Student: The target is large ribosomal subunit protein uL29 from Gammaproteobacteria: MKLKQRREEVRNLSVEQINEQIMGLLRDQFNLRMQKATGQLGQVHLLKQVKRDIARLKTELTAKQKQAGK

The starting binder is a nanobody, numbered sequentially along its chain: QVQLVESGGGLVQPGGSLRLSCAASGFTISTYNMAWFRQAPGKEREGVSWLSGRDGSTTYVDSVKDRFTISRHNANNTVYLQMNMLKPEDTAIYYCAATSPLQRMDPQGNYYYWGQGTQVTVSS

How does it sit?

Tutor: Every structure and outcome here is computed rather than measured. The nanobody meets the target's helices mainly through CDR3. Its L102 packs against target D53 and L57, and its Y112 against D28, L32, L46 and V50. Binder Y32 and Y113 hydrogen-bond to target D28, while R54 in CDR2 forms a salt bridge with target E9.

Student: True or false: N110I+Y113R is predicted to bind less tightly than the starting design.

Tutor: True, and no reliable pose emerges. The swaps remove N110's hydrogen bond to target H45 and the Y113 ring lying against target D28 and N31. Either loss could matter.

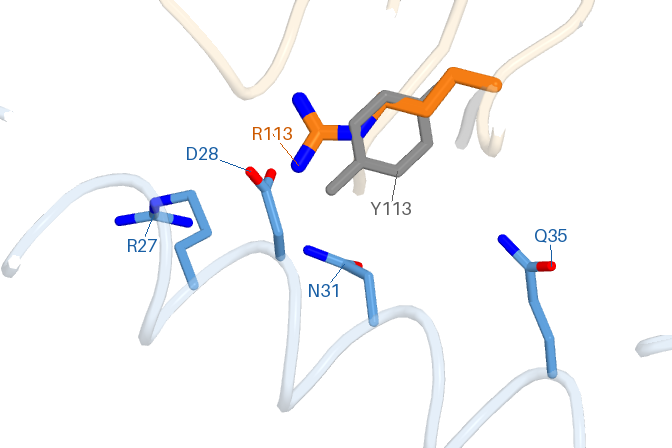
Y113R overlaid on the earlier pose near target D28 and N31, with the old side chain gray, the new one orange and target residues blue. Dashes in these pictures mark polar contacts in a single prediction; the description keeps to bonds found in a majority of the models.

Student: Is it correct that R104K+Y113V outperforms the starting design?

Tutor: Incorrect; it is predicted to underperform, with no settled pose. R104 only grazes target M1, so I suspect Y113V: valine cannot supply tyrosine's hydrogen bond to target D28.

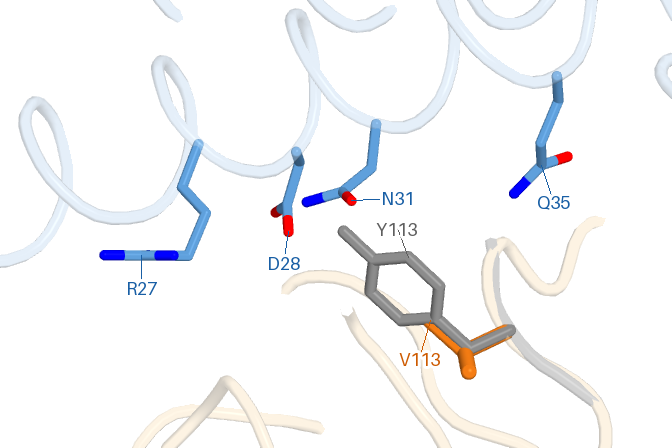
Y113V overlaid on the earlier pose near target D28 and N31.

Student: Where does L102Y+Y111L land?

Tutor: Below the starting design in the prediction, its placement uncertain. Y111 hardly meets target L46, whereas L102 rests on target D53 and L57, where tyrosine may be too bulky.

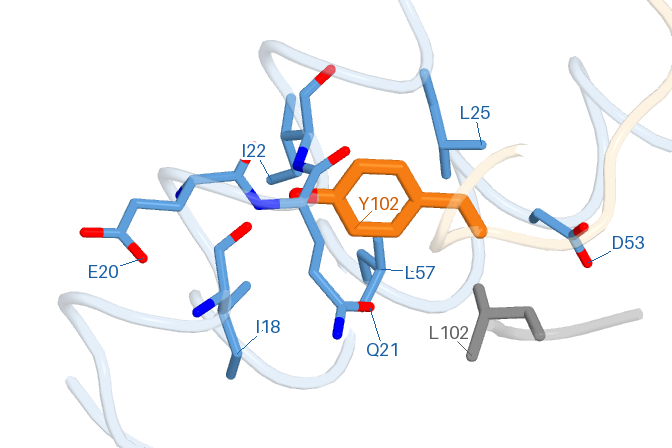
L102Y overlaid on the earlier pose near target L25, D53 and L57.

Student: True or false: G109E is predicted to bind less tightly than the starting design.

Tutor: False; it is predicted to bind more tightly and becomes the current lead. Glycine makes no steady contact, but glutamate packs against target Q43 and H45, and its backbone hydrogen-bonds to H45. That apparently outweighs binder N110 losing its own bond to H45.

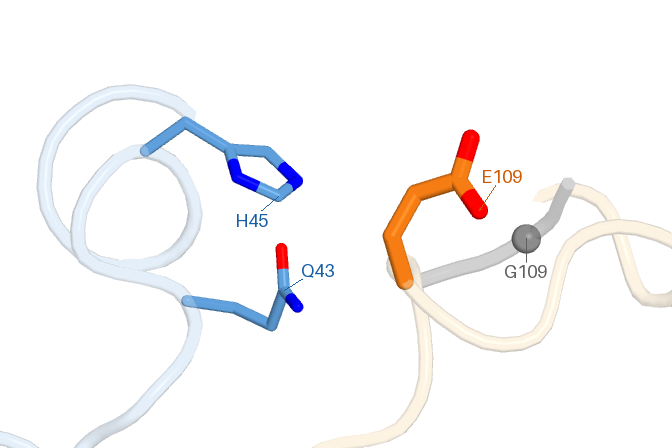
G109E beside target Q43 and H45, with the old binder overlaid on the new pose.

Student: Does E109D+N110D outperform the current lead?

Tutor: No, it is predicted to underperform. Position 109 loses its hold on target Q43 and H45, while 110 still only brushes the surface. Aspartate keeps the charge but is shorter, so reach may matter at 109.

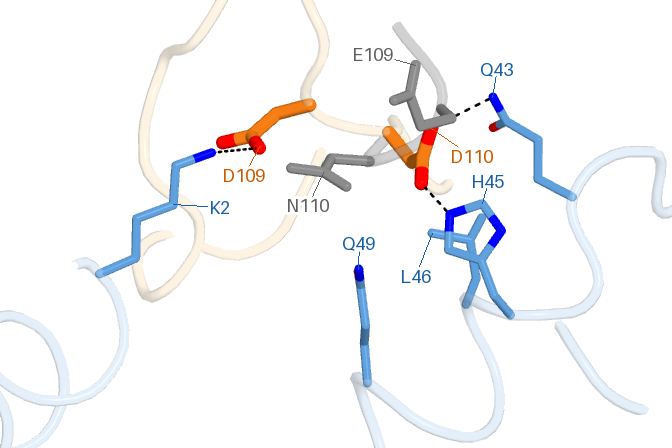
E109D+N110D near target Q43, H45, L46 and Q49, with the old binder overlaid on the new pose.

Student: Where does S100T+L102I land?

Tutor: Far below the current lead, with no dependable pose predicted. S100 skims target L25 and D28; L102 packs on target D53 and L57 and bonds through its backbone to R6. Both replacements branch next to the backbone, which could distort the loop.

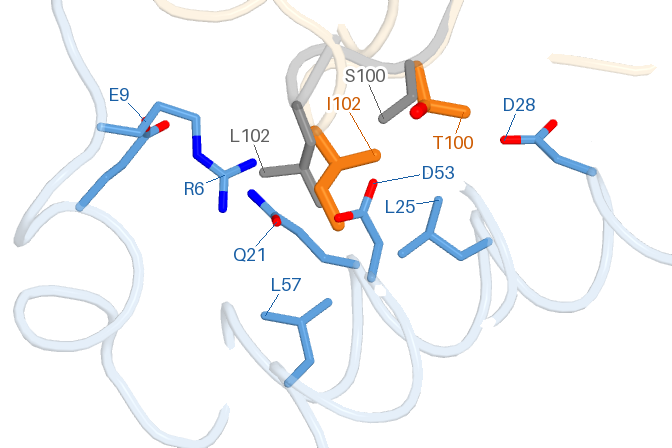
S100T+L102I overlaid on the earlier pose near target R6, L25, D28, D53 and L57.

Student: True or false: S100R is predicted to bind less tightly than the current lead.

Tutor: True, and its pose is unresolved. Serine has little contact to lose, so perhaps a long, charged arginine fits poorly beside the target's hydrophobic L25, even with D28 nearby.

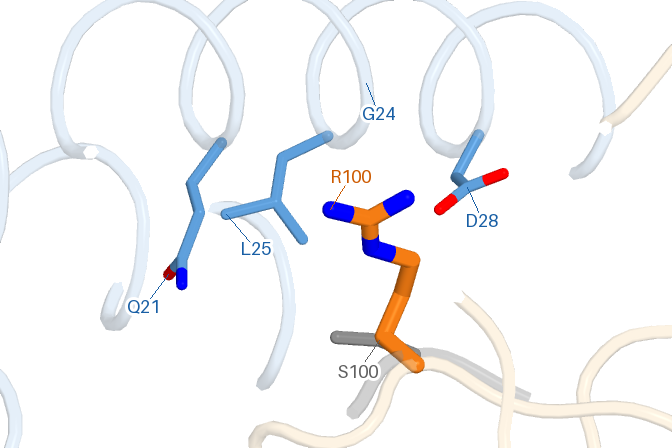
S100R near target Q21, G24, L25 and D28.

Student: Is it correct that R54Q+Y112F outperforms the current lead?

Tutor: Correct, by prediction, and both swaps carry forward. Q54 gives up the salt bridge to target E9 and packs on R6. F112 keeps tyrosine's contacts with target D28, L32, L46 and V50, so the hydroxyl seems dispensable. Binder W50 and T59 gain packing on target L3, and binder Q103 switches its hydrogen bond from target Q49 to D53. Neither swap can take sole credit.

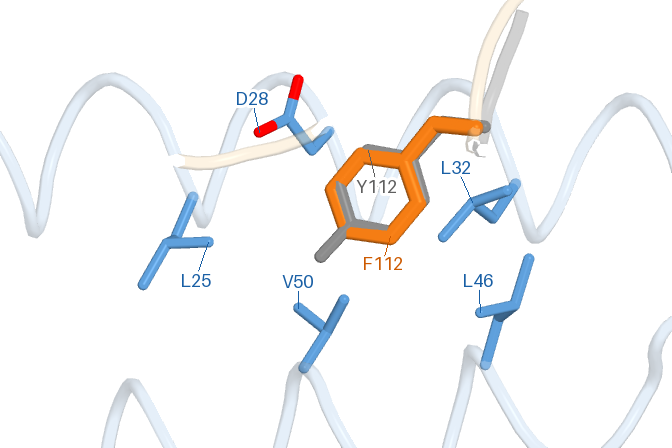
Y112F among target L25, D28, L32, L46 and V50.

Student: Where does L102I+F112L land?

Tutor: Far below the current lead in the prediction, without a trustworthy pose. Isoleucine reshapes the side chain resting on target D53 and L57, and leucine shrinks the one spanning target L32, L46 and V50. Either could loosen the fit.

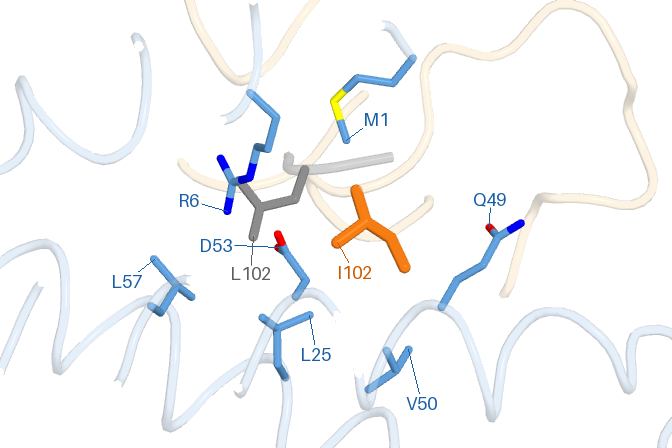
L102I near target R6, L25, D53 and L57.

Student: True or false: P101E is predicted to bind less tightly than the current lead.

Tutor: True, by a wide margin, and no clear pose forms. Proline touches target R6 and Q21 only lightly, so contacts explain little. Its rigid ring may hold CDR3 in shape.

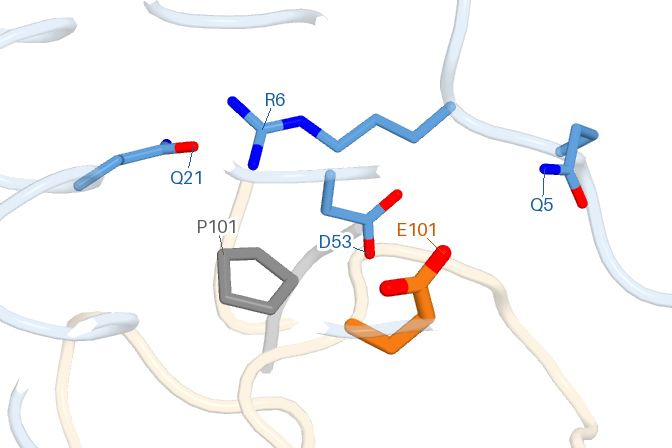
P101E overlaid on the earlier pose near target R6, Q21 and D53.

Student: Does S100W+F112L outperform the current lead?

Tutor: Yes, it is predicted to bind far better and takes over as the current lead. Where serine scarcely touched, tryptophan packs against target L25, L46, Q49 and V50 and hydrogen-bonds to D53, a bond binder Q103 loses. L112 keeps target D28 and L32 but gives up L46, V50 and a backbone bond to Q35. Binder Y32 gains bonds to target G24 and R27, and P101 settles onto target Q21. The swaps look complementary, with the smaller leucine leaving room for tryptophan.

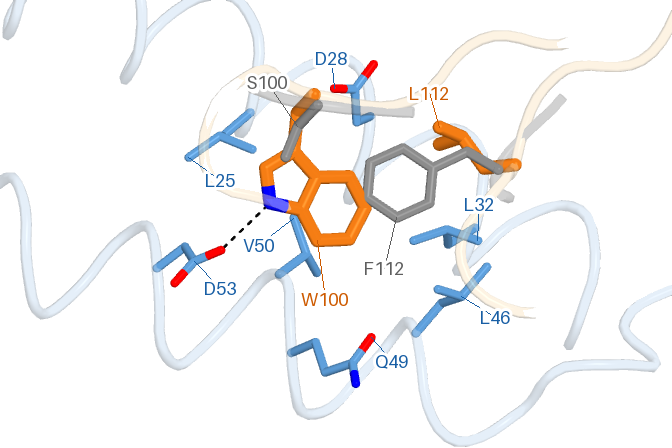
S100W+F112L among target L25, D28, L32, L46, V50 and D53.

Student: Where does L112Y land?

Tutor: Far below the current lead in the prediction, although it restores the starting residue. Tyrosine keeps the packing on target D28 and L32, adds L46 and hydrogen-bonds to D28, so the contacts alone don't explain the drop. It may crowd binder W100, which also uses target L46.

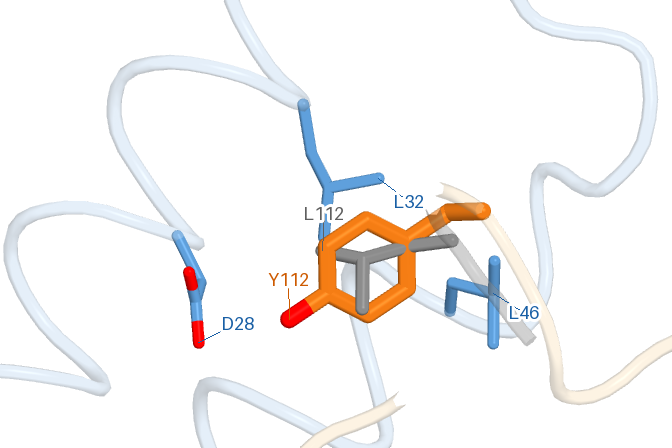
L112Y beside target D28, L32 and L46.

Student: True or false: Q103R+M105P is predicted to bind less tightly than the current lead.

Tutor: True, much less tightly, with no convincing pose. The mutant replaces the glutamine that hydrogen-bonds to target Q49. M105 has no steady contact, but proline there could bend the loop.

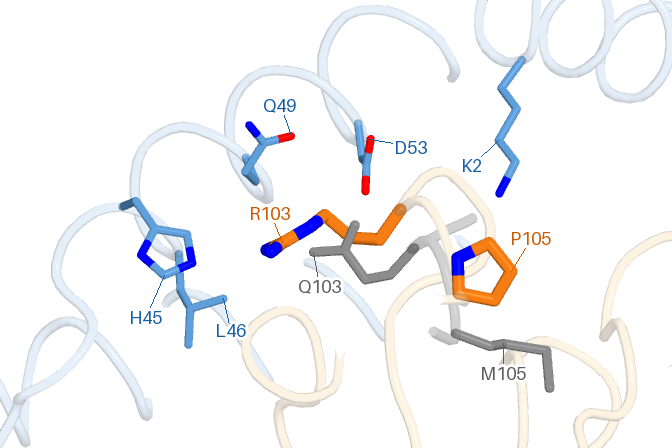
Q103R+M105P near target K2, H45, Q49 and D53.

Student: Is it correct that Q103R+D106G outperforms the current lead?

Tutor: Incorrect; it is predicted to do far worse, and its placement is unclear. D106 makes no lasting contact, though glycine could slacken the loop. Both Q103R mutants fare badly, suggesting that arginine is a poor partner for target Q49, but neither isolates it.

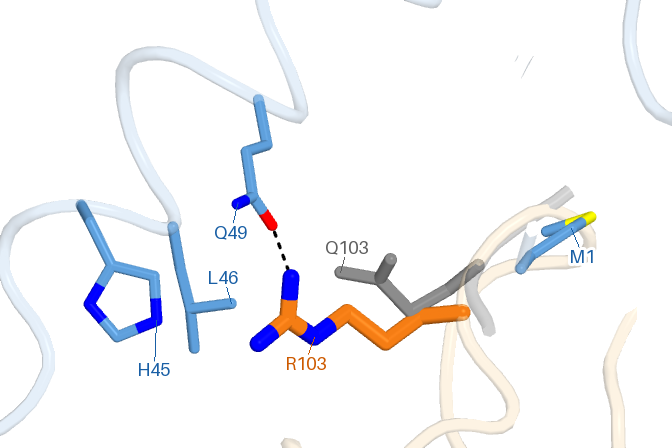
Q103R near target M1, H45, L46 and Q49.

Student: Where does W100Y+N110Y land?

Tutor: Far below the current lead, with no firm pose predicted. Tyrosine may not reproduce tryptophan's broad cover of target L25, L46 and V50 or its bond to D53. Added bulk at 110, which only skirts target H45, L46 and Q49, could also contribute.

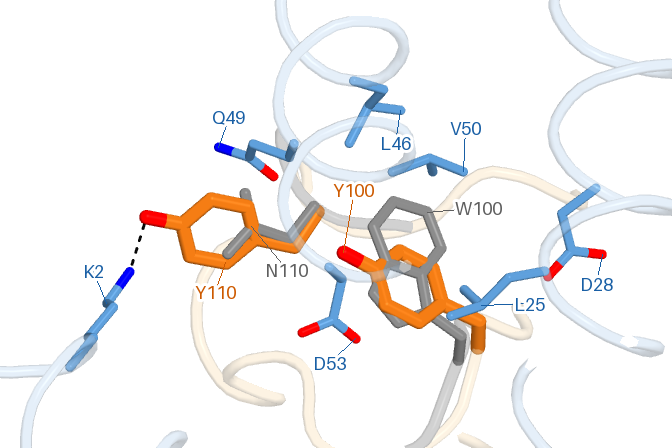
W100Y+N110Y near target L25, L46, Q49, V50 and D53.

Student: True or false: P101I is predicted to bind less tightly than the current lead.

Tutor: True, by a lot, and the pose is undetermined. Proline packs on target Q21 here. Since neither a charged nor a hydrophobic replacement serves, its backbone constraint probably matters.

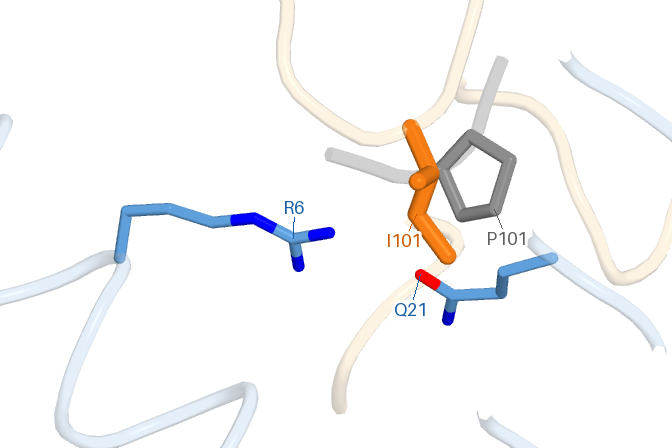
P101I beside target R6 and Q21.

Student: Does N110F outperform the current lead?

Tutor: No, it is predicted to underperform. Phenylalanine packs against target H45 and Q49, which asparagine merely brushes, and binder E109 gains a backbone bond to target Q43. Those added contacts leave the decline unexplained.

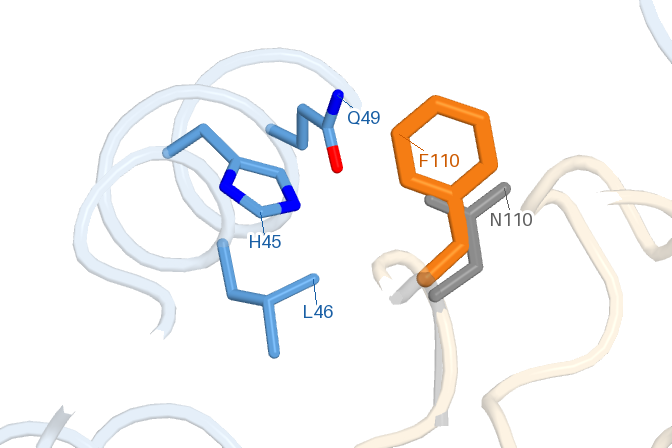
N110F beside target H45, L46 and Q49.

Student: Which design is best overall?

Tutor: The one carrying R54Q+S100W+G109E+Y112L relative to the start. It has a confidently modelled interface and is predicted to bind far better: QVQLVESGGGLVQPGGSLRLSCAASGFTISTYNMAWFRQAPGKEREGVSWLSGQDGSTTYVDSVKDRFTISRHNANNTVYLQMNMLKPEDTAIYYCAATWPLQRMDPQENYLYWGQGTQVTVSS

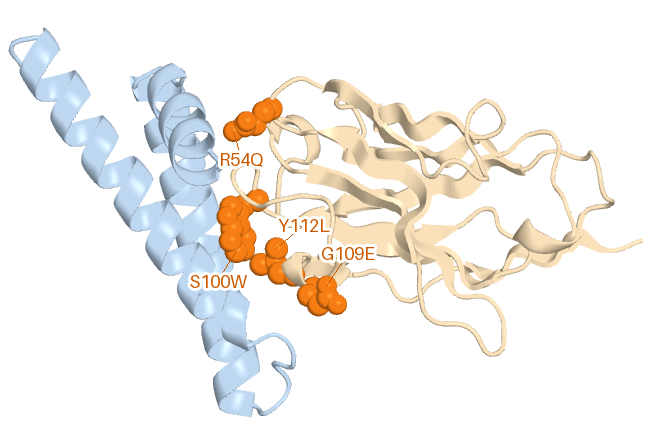
The final complex, with the target pale blue, the binder pale orange and side chains that differ from the start as orange spheres.

Student: What does this target want from a binder?

Tutor: The predictions favor tryptophan at binder position 100, covering the target's hydrophobic L25, L46 and V50 and bonding to D53, paired with a compact leucine at 112 against target D28 and L32. They favor rigid proline at 101, leucine at 102 against target V10, D53 and L57, and glutamate at 109 beside target H45. The preferred design also keeps tyrosines at 32 and 113 bonding to target D28, and glutamine at 103 bonding to target Q49.

They argue against replacing P101, putting arginine at 100, or adding tyrosine at 112 alongside W100 or phenylalanine at 110. Changes at 102, 103 and 113 also look risky, though those are seen only in combination with other swaps.